Scientist: How does a small protein grip an exposed strand, where backbone hydrogen bonds, greasy side chains and charged groups all lie close together? That is the problem at this site on peptide deformylase from a Solirubrobacterales bacterium.

The target sequence is MLKSRSSEVTDFDEALALEIERMFELMKDGLGVGLAAPQAGKLRRLLVFQTNADAIPQELVNPEIEWLSDETEVAAEGCLSIPRVIVDVDRPLYARVRGRDRSGAEVLIEASGHEARVLQHEIDHLDGVLILDRTEKKQRKGAMKALRRGESYSPHEED

The starting minibinder, our first baseline, is MSRRERRRLRRIVRALNRLFAKKGLENVEARLEEDGRVTLQVDGVRIIVLSDFVRRLERALRALQ

Colleague: Every structure and outcome here is computed, and none is measured at the bench. In the starting model, the binder's third strand pairs with the target's strand at Leu108 and Glu110. A loop then leads into the binder's second helix, which meets target Tyr94, Ser112 and Glu115.

Scientist: Begin in that helix. Does R56K retain, exceed or fall short of the baseline's predicted binding?

Colleague: It falls far short. Binder Arg56 lies against target Tyr94 and Ser112 and hydrogen-bonds to the serine. With lysine, no reliable complex emerges. The charge is the same, so arginine's reach and flat guanidinium group probably matter.

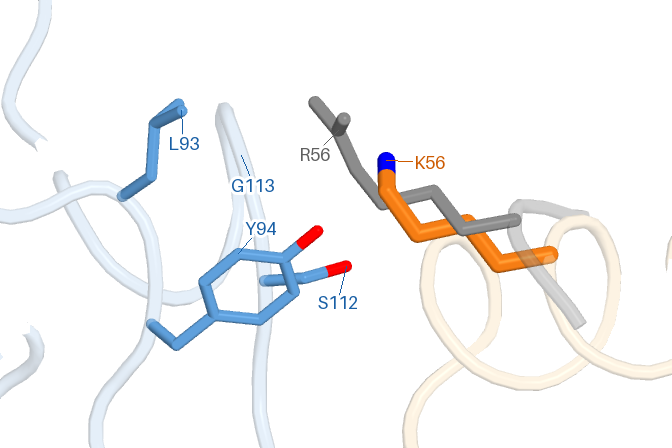
R56K near target Tyr94 and Ser112, with the old side chain gray, the new one orange and target residues blue. Only one of the repeated predictions is pictured each time, with dashes for its possible hydrogen bonds; a bond that most other predictions lack is treated as absent in the text.

Scientist: Would I47V, in the third strand, be predicted to bind less well?

Colleague: No, about as well. Valine is a methylene smaller but still rests on target Leu108 and Glu110. Binder Ile48 picks up target Ile109, and binder Leu50 picks up target Thr51, without net benefit. The baseline keeps Ile47.

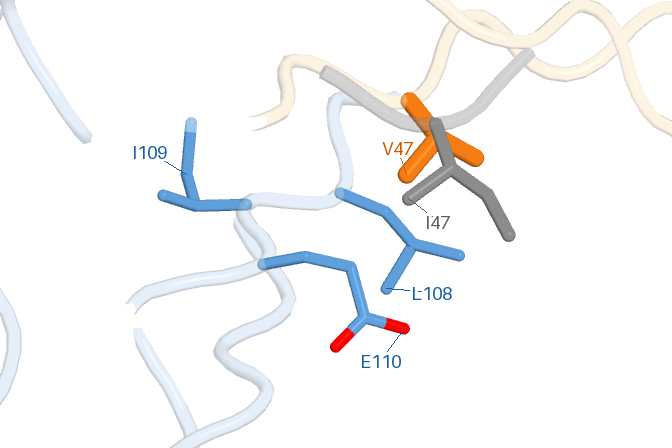
I47V beside target Leu108, Ile109 and Glu110.

Scientist: Is predicted binding gained or reduced with V49T, on the same strand?

Colleague: Sharply reduced. Binder Val49 only grazes target Glu110, yet the threonine variant has no dependable placement. That faint contact cannot explain it. Threonine has nearly valine's shape, so I suspect its polar hydroxyl.

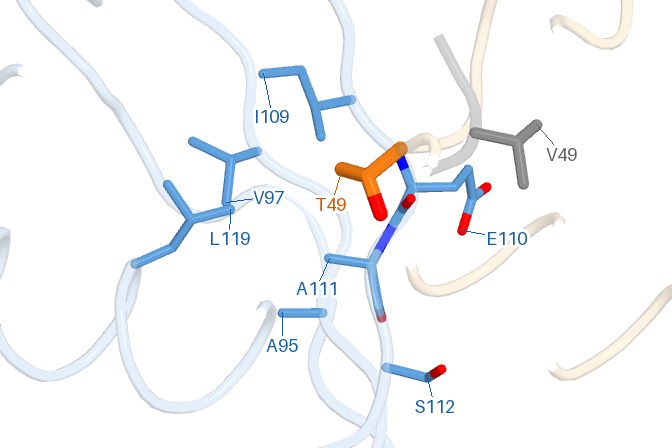
V49T laid onto the earlier design's pose, near target Ile109, Glu110 and Ala111.

Scientist: How does R56A compare with the baseline?

Colleague: It falls well short in the prediction, with no trustworthy complex. A methyl group cannot supply arginine's hydrogen bond to target Ser112 and offers little to Tyr94. Together with lysine, it suggests a need for arginine's whole side chain.

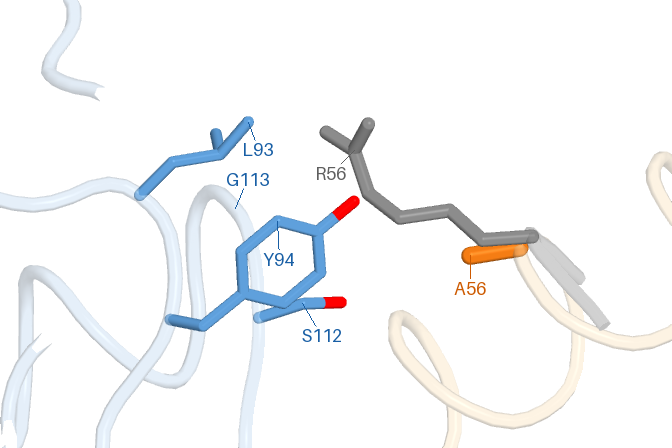
R56A near target Leu93, Tyr94 and Ser112.

Scientist: Would F53G, in the same helix, be expected to bind less well?

Colleague: Yes, much less well. Binder Phe53 sits against target Tyr94, Glu110 and Ser112, and its backbone bonds to Ser112. The glycine variant cannot be placed with confidence. Losing the ring removes packing surface, and glycine may also loosen the helix.

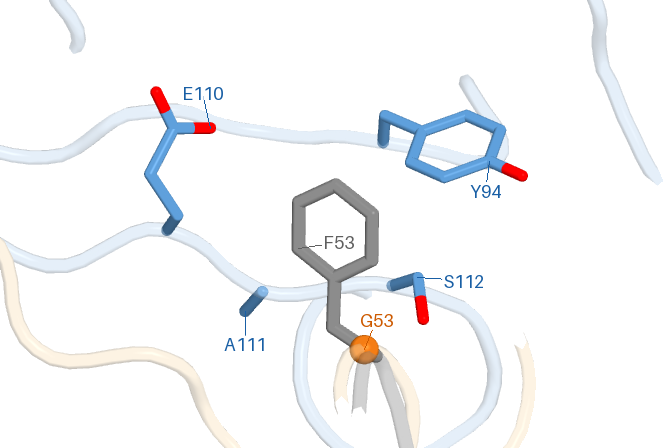
F53G laid onto the earlier design's pose, with target Tyr94, Glu110 and Ser112.

Scientist: Does L50F, in the loop before that helix, gain or lose predicted binding?

Colleague: It loses heavily. Binder Leu50 nestles among target Phe49, Ile109, Ala111 and Glu115, and makes a main-chain hydrogen bond with Glu110. Phenylalanine yields no convincing complex. It is hydrophobic too, so its broad, rigid ring may be the wrong shape.

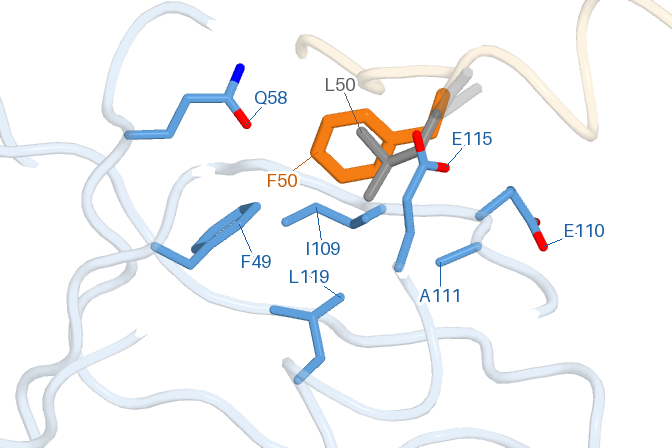
L50F among target Phe49, Ile109, Ala111 and Glu115.

Scientist: And does the smaller L50V match, beat or trail the baseline?

Colleague: It trails by a long way in the model, and its position is uncertain. Valine branches nearer the backbone and probably cannot reach target Phe49 and Ile109 as leucine does. Being greasy seems insufficient here.

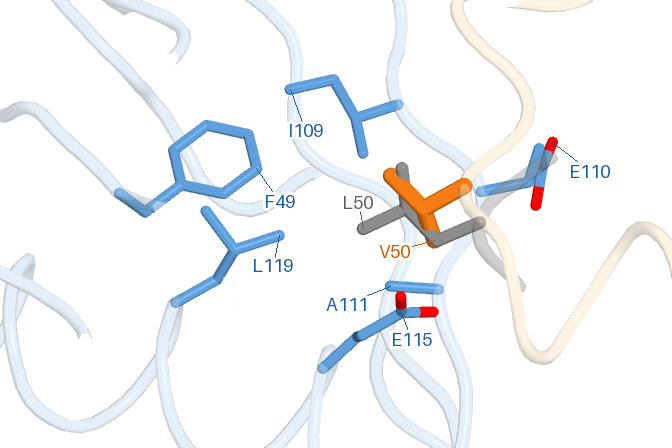
L50V among target Phe49, Ile109 and Ala111.

Scientist: Would D52T, near the start of the second helix, weaken predicted binding?

Colleague: Yes, greatly. Binder Asp52 touches and hydrogen-bonds to target Ser112, while its backbone bonds to Glu115. Threonine gives no credible arrangement. Its hydroxyl can form hydrogen bonds, but apparently cannot substitute for the carboxylate.

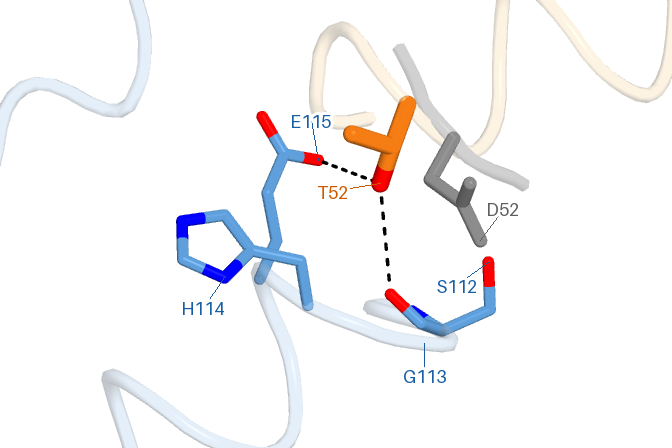
D52T beside target Ser112, Gly113 and Glu115.

Scientist: Is binding expected to rise or fall with V49S?

Colleague: To fall steeply, with no secure pose. Valine's slight touch on target Glu110 again explains little. Both hydroxyl-bearing replacements fare badly, so this strand position may need a nonpolar side chain, perhaps to support the binder's own structure.

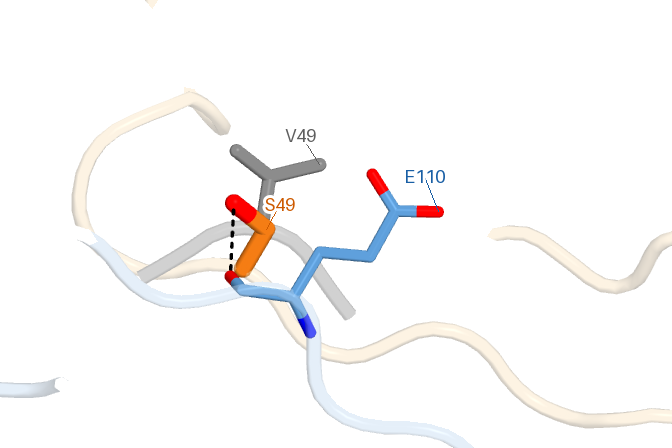
V49S beside target Glu110.

Scientist: Where does D52N stand against the baseline?

Colleague: Far below it in predicted binding. Asparagine is about aspartate's size, yet the model cannot settle on a complex. Both neutral replacements lose, which points to the negative charge. It may strengthen the bond to target Ser112 or stabilize the start of the binder's helix.

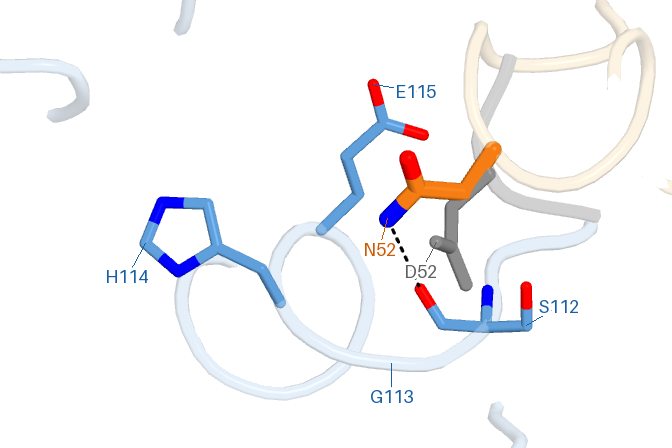
D52N beside target Ser112, His114 and Glu115.

Scientist: Would V49L be predicted to bind less well?

Colleague: No, it would bind better. Where valine just brushed target Glu110, leucine packs against it. Glutamate has a hydrocarbon stem beneath its charge, which the longer side chain may cover. That fits the poor showing of serine and threonine. V49L enters the baseline.

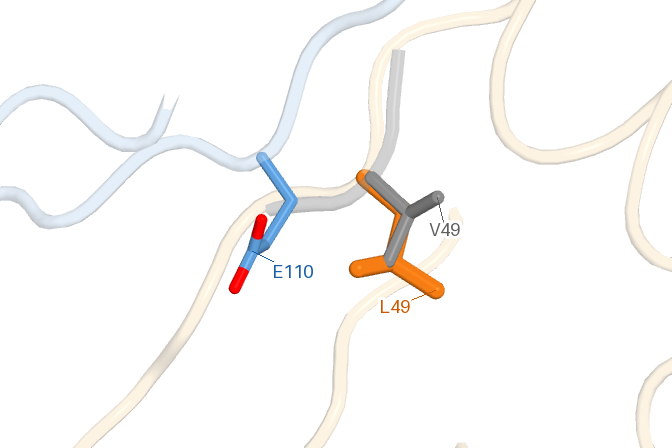
V49L beside target Glu110.

Scientist: With Leu49 in place, is predicted binding gained or reduced by R56A?

Colleague: Greatly reduced. Binder Arg56 now rests on target Leu93 and Tyr94 and bonds to Ser112, whereas alanine hardly reaches Tyr94. Binder Asp52 also changes. It loses its packing and side-chain bond with Ser112, bonds to it through the backbone instead, and presses against the like charge of target Glu115. Arginine may therefore help position its neighbor too.

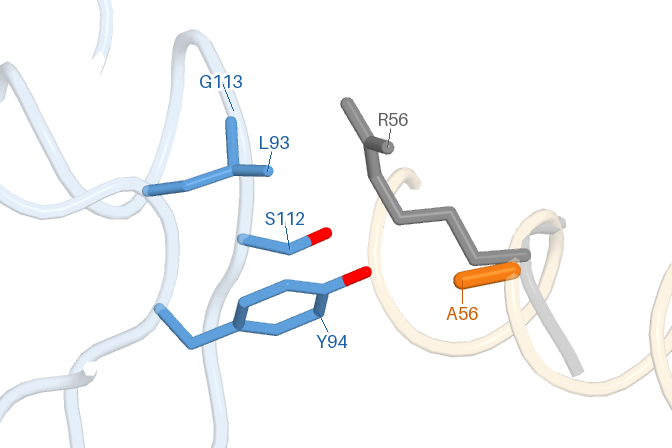
R56A in the Leu49 design, near target Leu93, Tyr94 and Ser112.

Scientist: Does S51Y retain, exceed or fall short of the baseline?

Colleague: It roughly retains the predicted binding. Binder Ser51, at the head of the second helix, bonds to target Glu115 through both side chain and backbone. Tyrosine keeps only the backbone bond, which suggests the serine hydroxyl is dispensable. Ser51 stays.

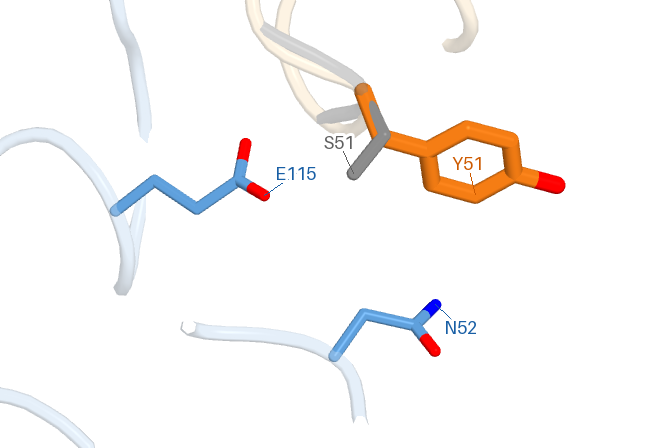
S51Y near target Asn52 and Glu115.

Scientist: Would L50Y bind less well in the model?

Colleague: Yes, far less well, with no reliable docking. Tyrosine brings a ring and a hydroxyl to the space leucine fills between target Phe49, Ile109 and Ala111. As with phenylalanine, poor fit is the likely cause.

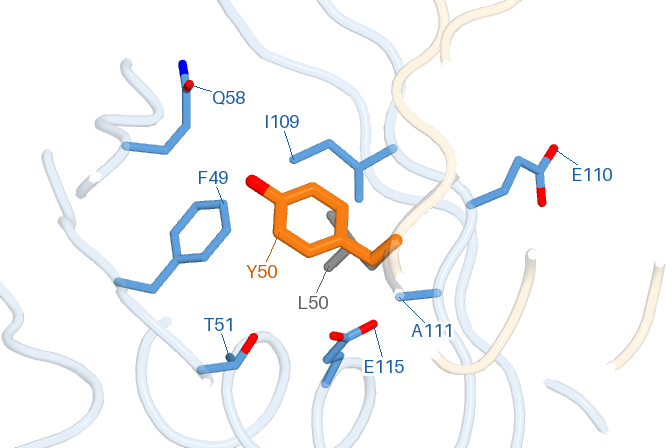
L50Y among target Phe49, Gln58, Ile109 and Ala111.

Scientist: Is predicted binding gained or reduced with I47V on the Leu49 baseline?

Colleague: Gained. Valine keeps target Leu108 and lets go of Glu110. Meanwhile binder Arg46 adds a main-chain bond with Leu108, and binder Ile48 gains packing on target Gln58 and Val107. The smaller residue may let the strands pair more closely. Since it made little difference earlier, the benefit appears to depend on Leu49. I47V is carried forward.

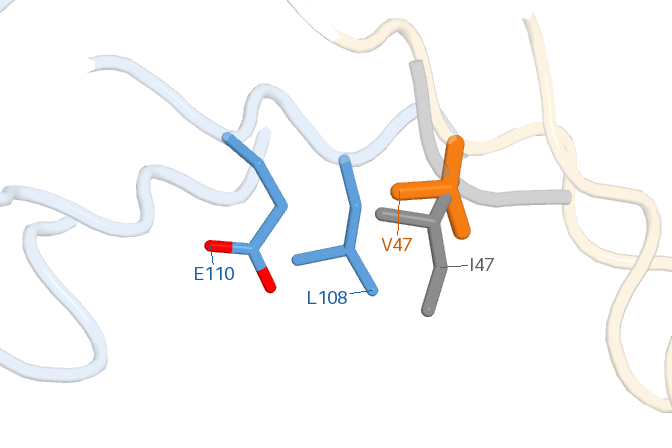
I47V in the Leu49 design, beside target Leu108 and Glu110.

Scientist: How does L50W measure up to this baseline?

Colleague: It is predicted to fall far short. Tryptophan keeps leucine's partners, adds target Thr51 and Leu119, and hydrogen-bonds to Gln58, while binder Asp52 comes against target Glu115. But binder Ile48 loses target Gln58 and Ile109, and binder Arg56 loses target Leu93. The bulky ring seems to make its contacts at the expense of the surrounding fit.

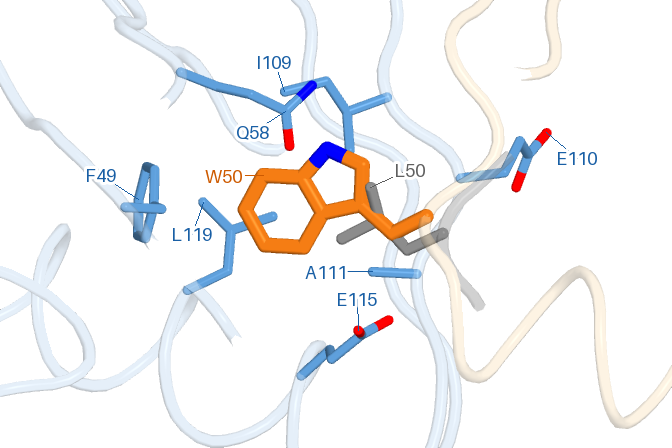
L50W among target Phe49, Gln58, Ile109 and Leu119.

Scientist: Would R46K, in the third strand, be expected to bind less well?

Colleague: No, about as well. Binder Arg46 holds target Leu108 backbone to backbone, and lysine does the same. Presumably the swap is tolerated because that bond doesn't use the side chain. Arg46 remains.

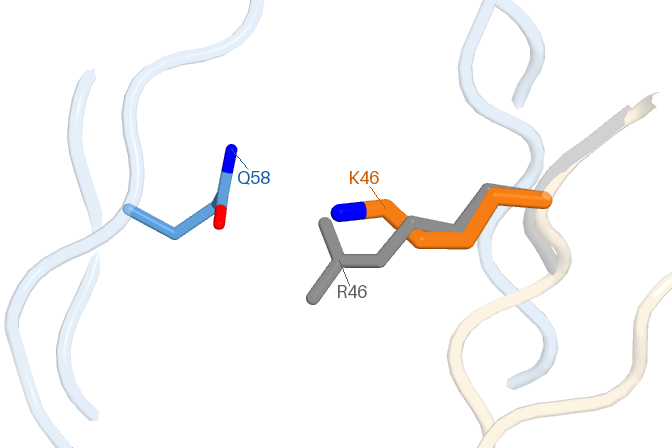
R46K with target Gln58.

Scientist: Does D35N, in a binder loop, raise or lower predicted binding?

Colleague: Neither; it is essentially unchanged. Aspartate and asparagine both lean on target Ile56, a contact that should need no charge. Binder Arg56 slips away from target Leu93 at little apparent cost. The baseline keeps Asp35.

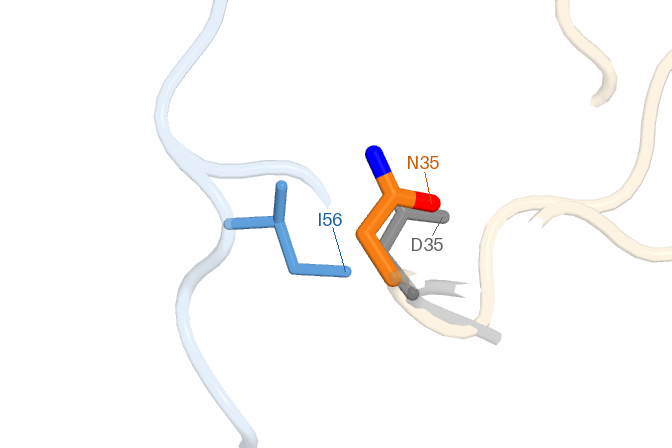
D35N beside target Ile56.

Scientist: Which design comes out best overall?

Colleague: The one carrying I47V+V49L, whose modelled interface is confident and whose predicted binding is far better than the start's.

Its sequence is MSRRERRRLRRIVRALNRLFAKKGLENVEARLEEDGRVTLQVDGVRVILLSDFVRRLERALRALQ

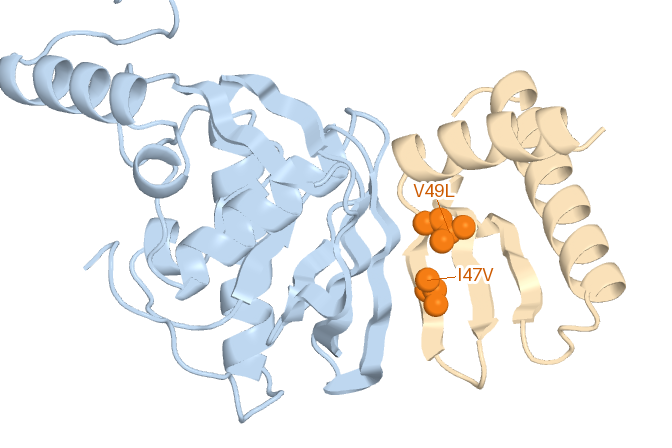
The final complex, with the target pale blue, the binder pale orange and the side chains that differ from the start as orange spheres.

Scientist: So what does this target want from a binder?

Colleague: The predictions favor a strand whose backbone pairs with target Leu108 and Glu110, here through binder Arg46, Ile48 and Leu50. Along it they favor nonpolar side chains: Ile48 against target Val107 and Ile109, Leu49 against Glu110 and, with that leucine present, the smaller Val47 against Leu108. Binder position 50 wants leucine for the patch around target Phe49, Ile109 and Ala111. In the helix, they favor Asp52 bonding to target Ser112, Phe53 packing on Tyr94, and Arg56 reaching both.

They disfavor serine or threonine at binder position 49, valine or aromatic rings at 50, neutral replacements at 52, glycine at 53, and lysine or alanine at 56. Binder positions 35, 46 and 51 look more forgiving, though each is tested with only one substitution.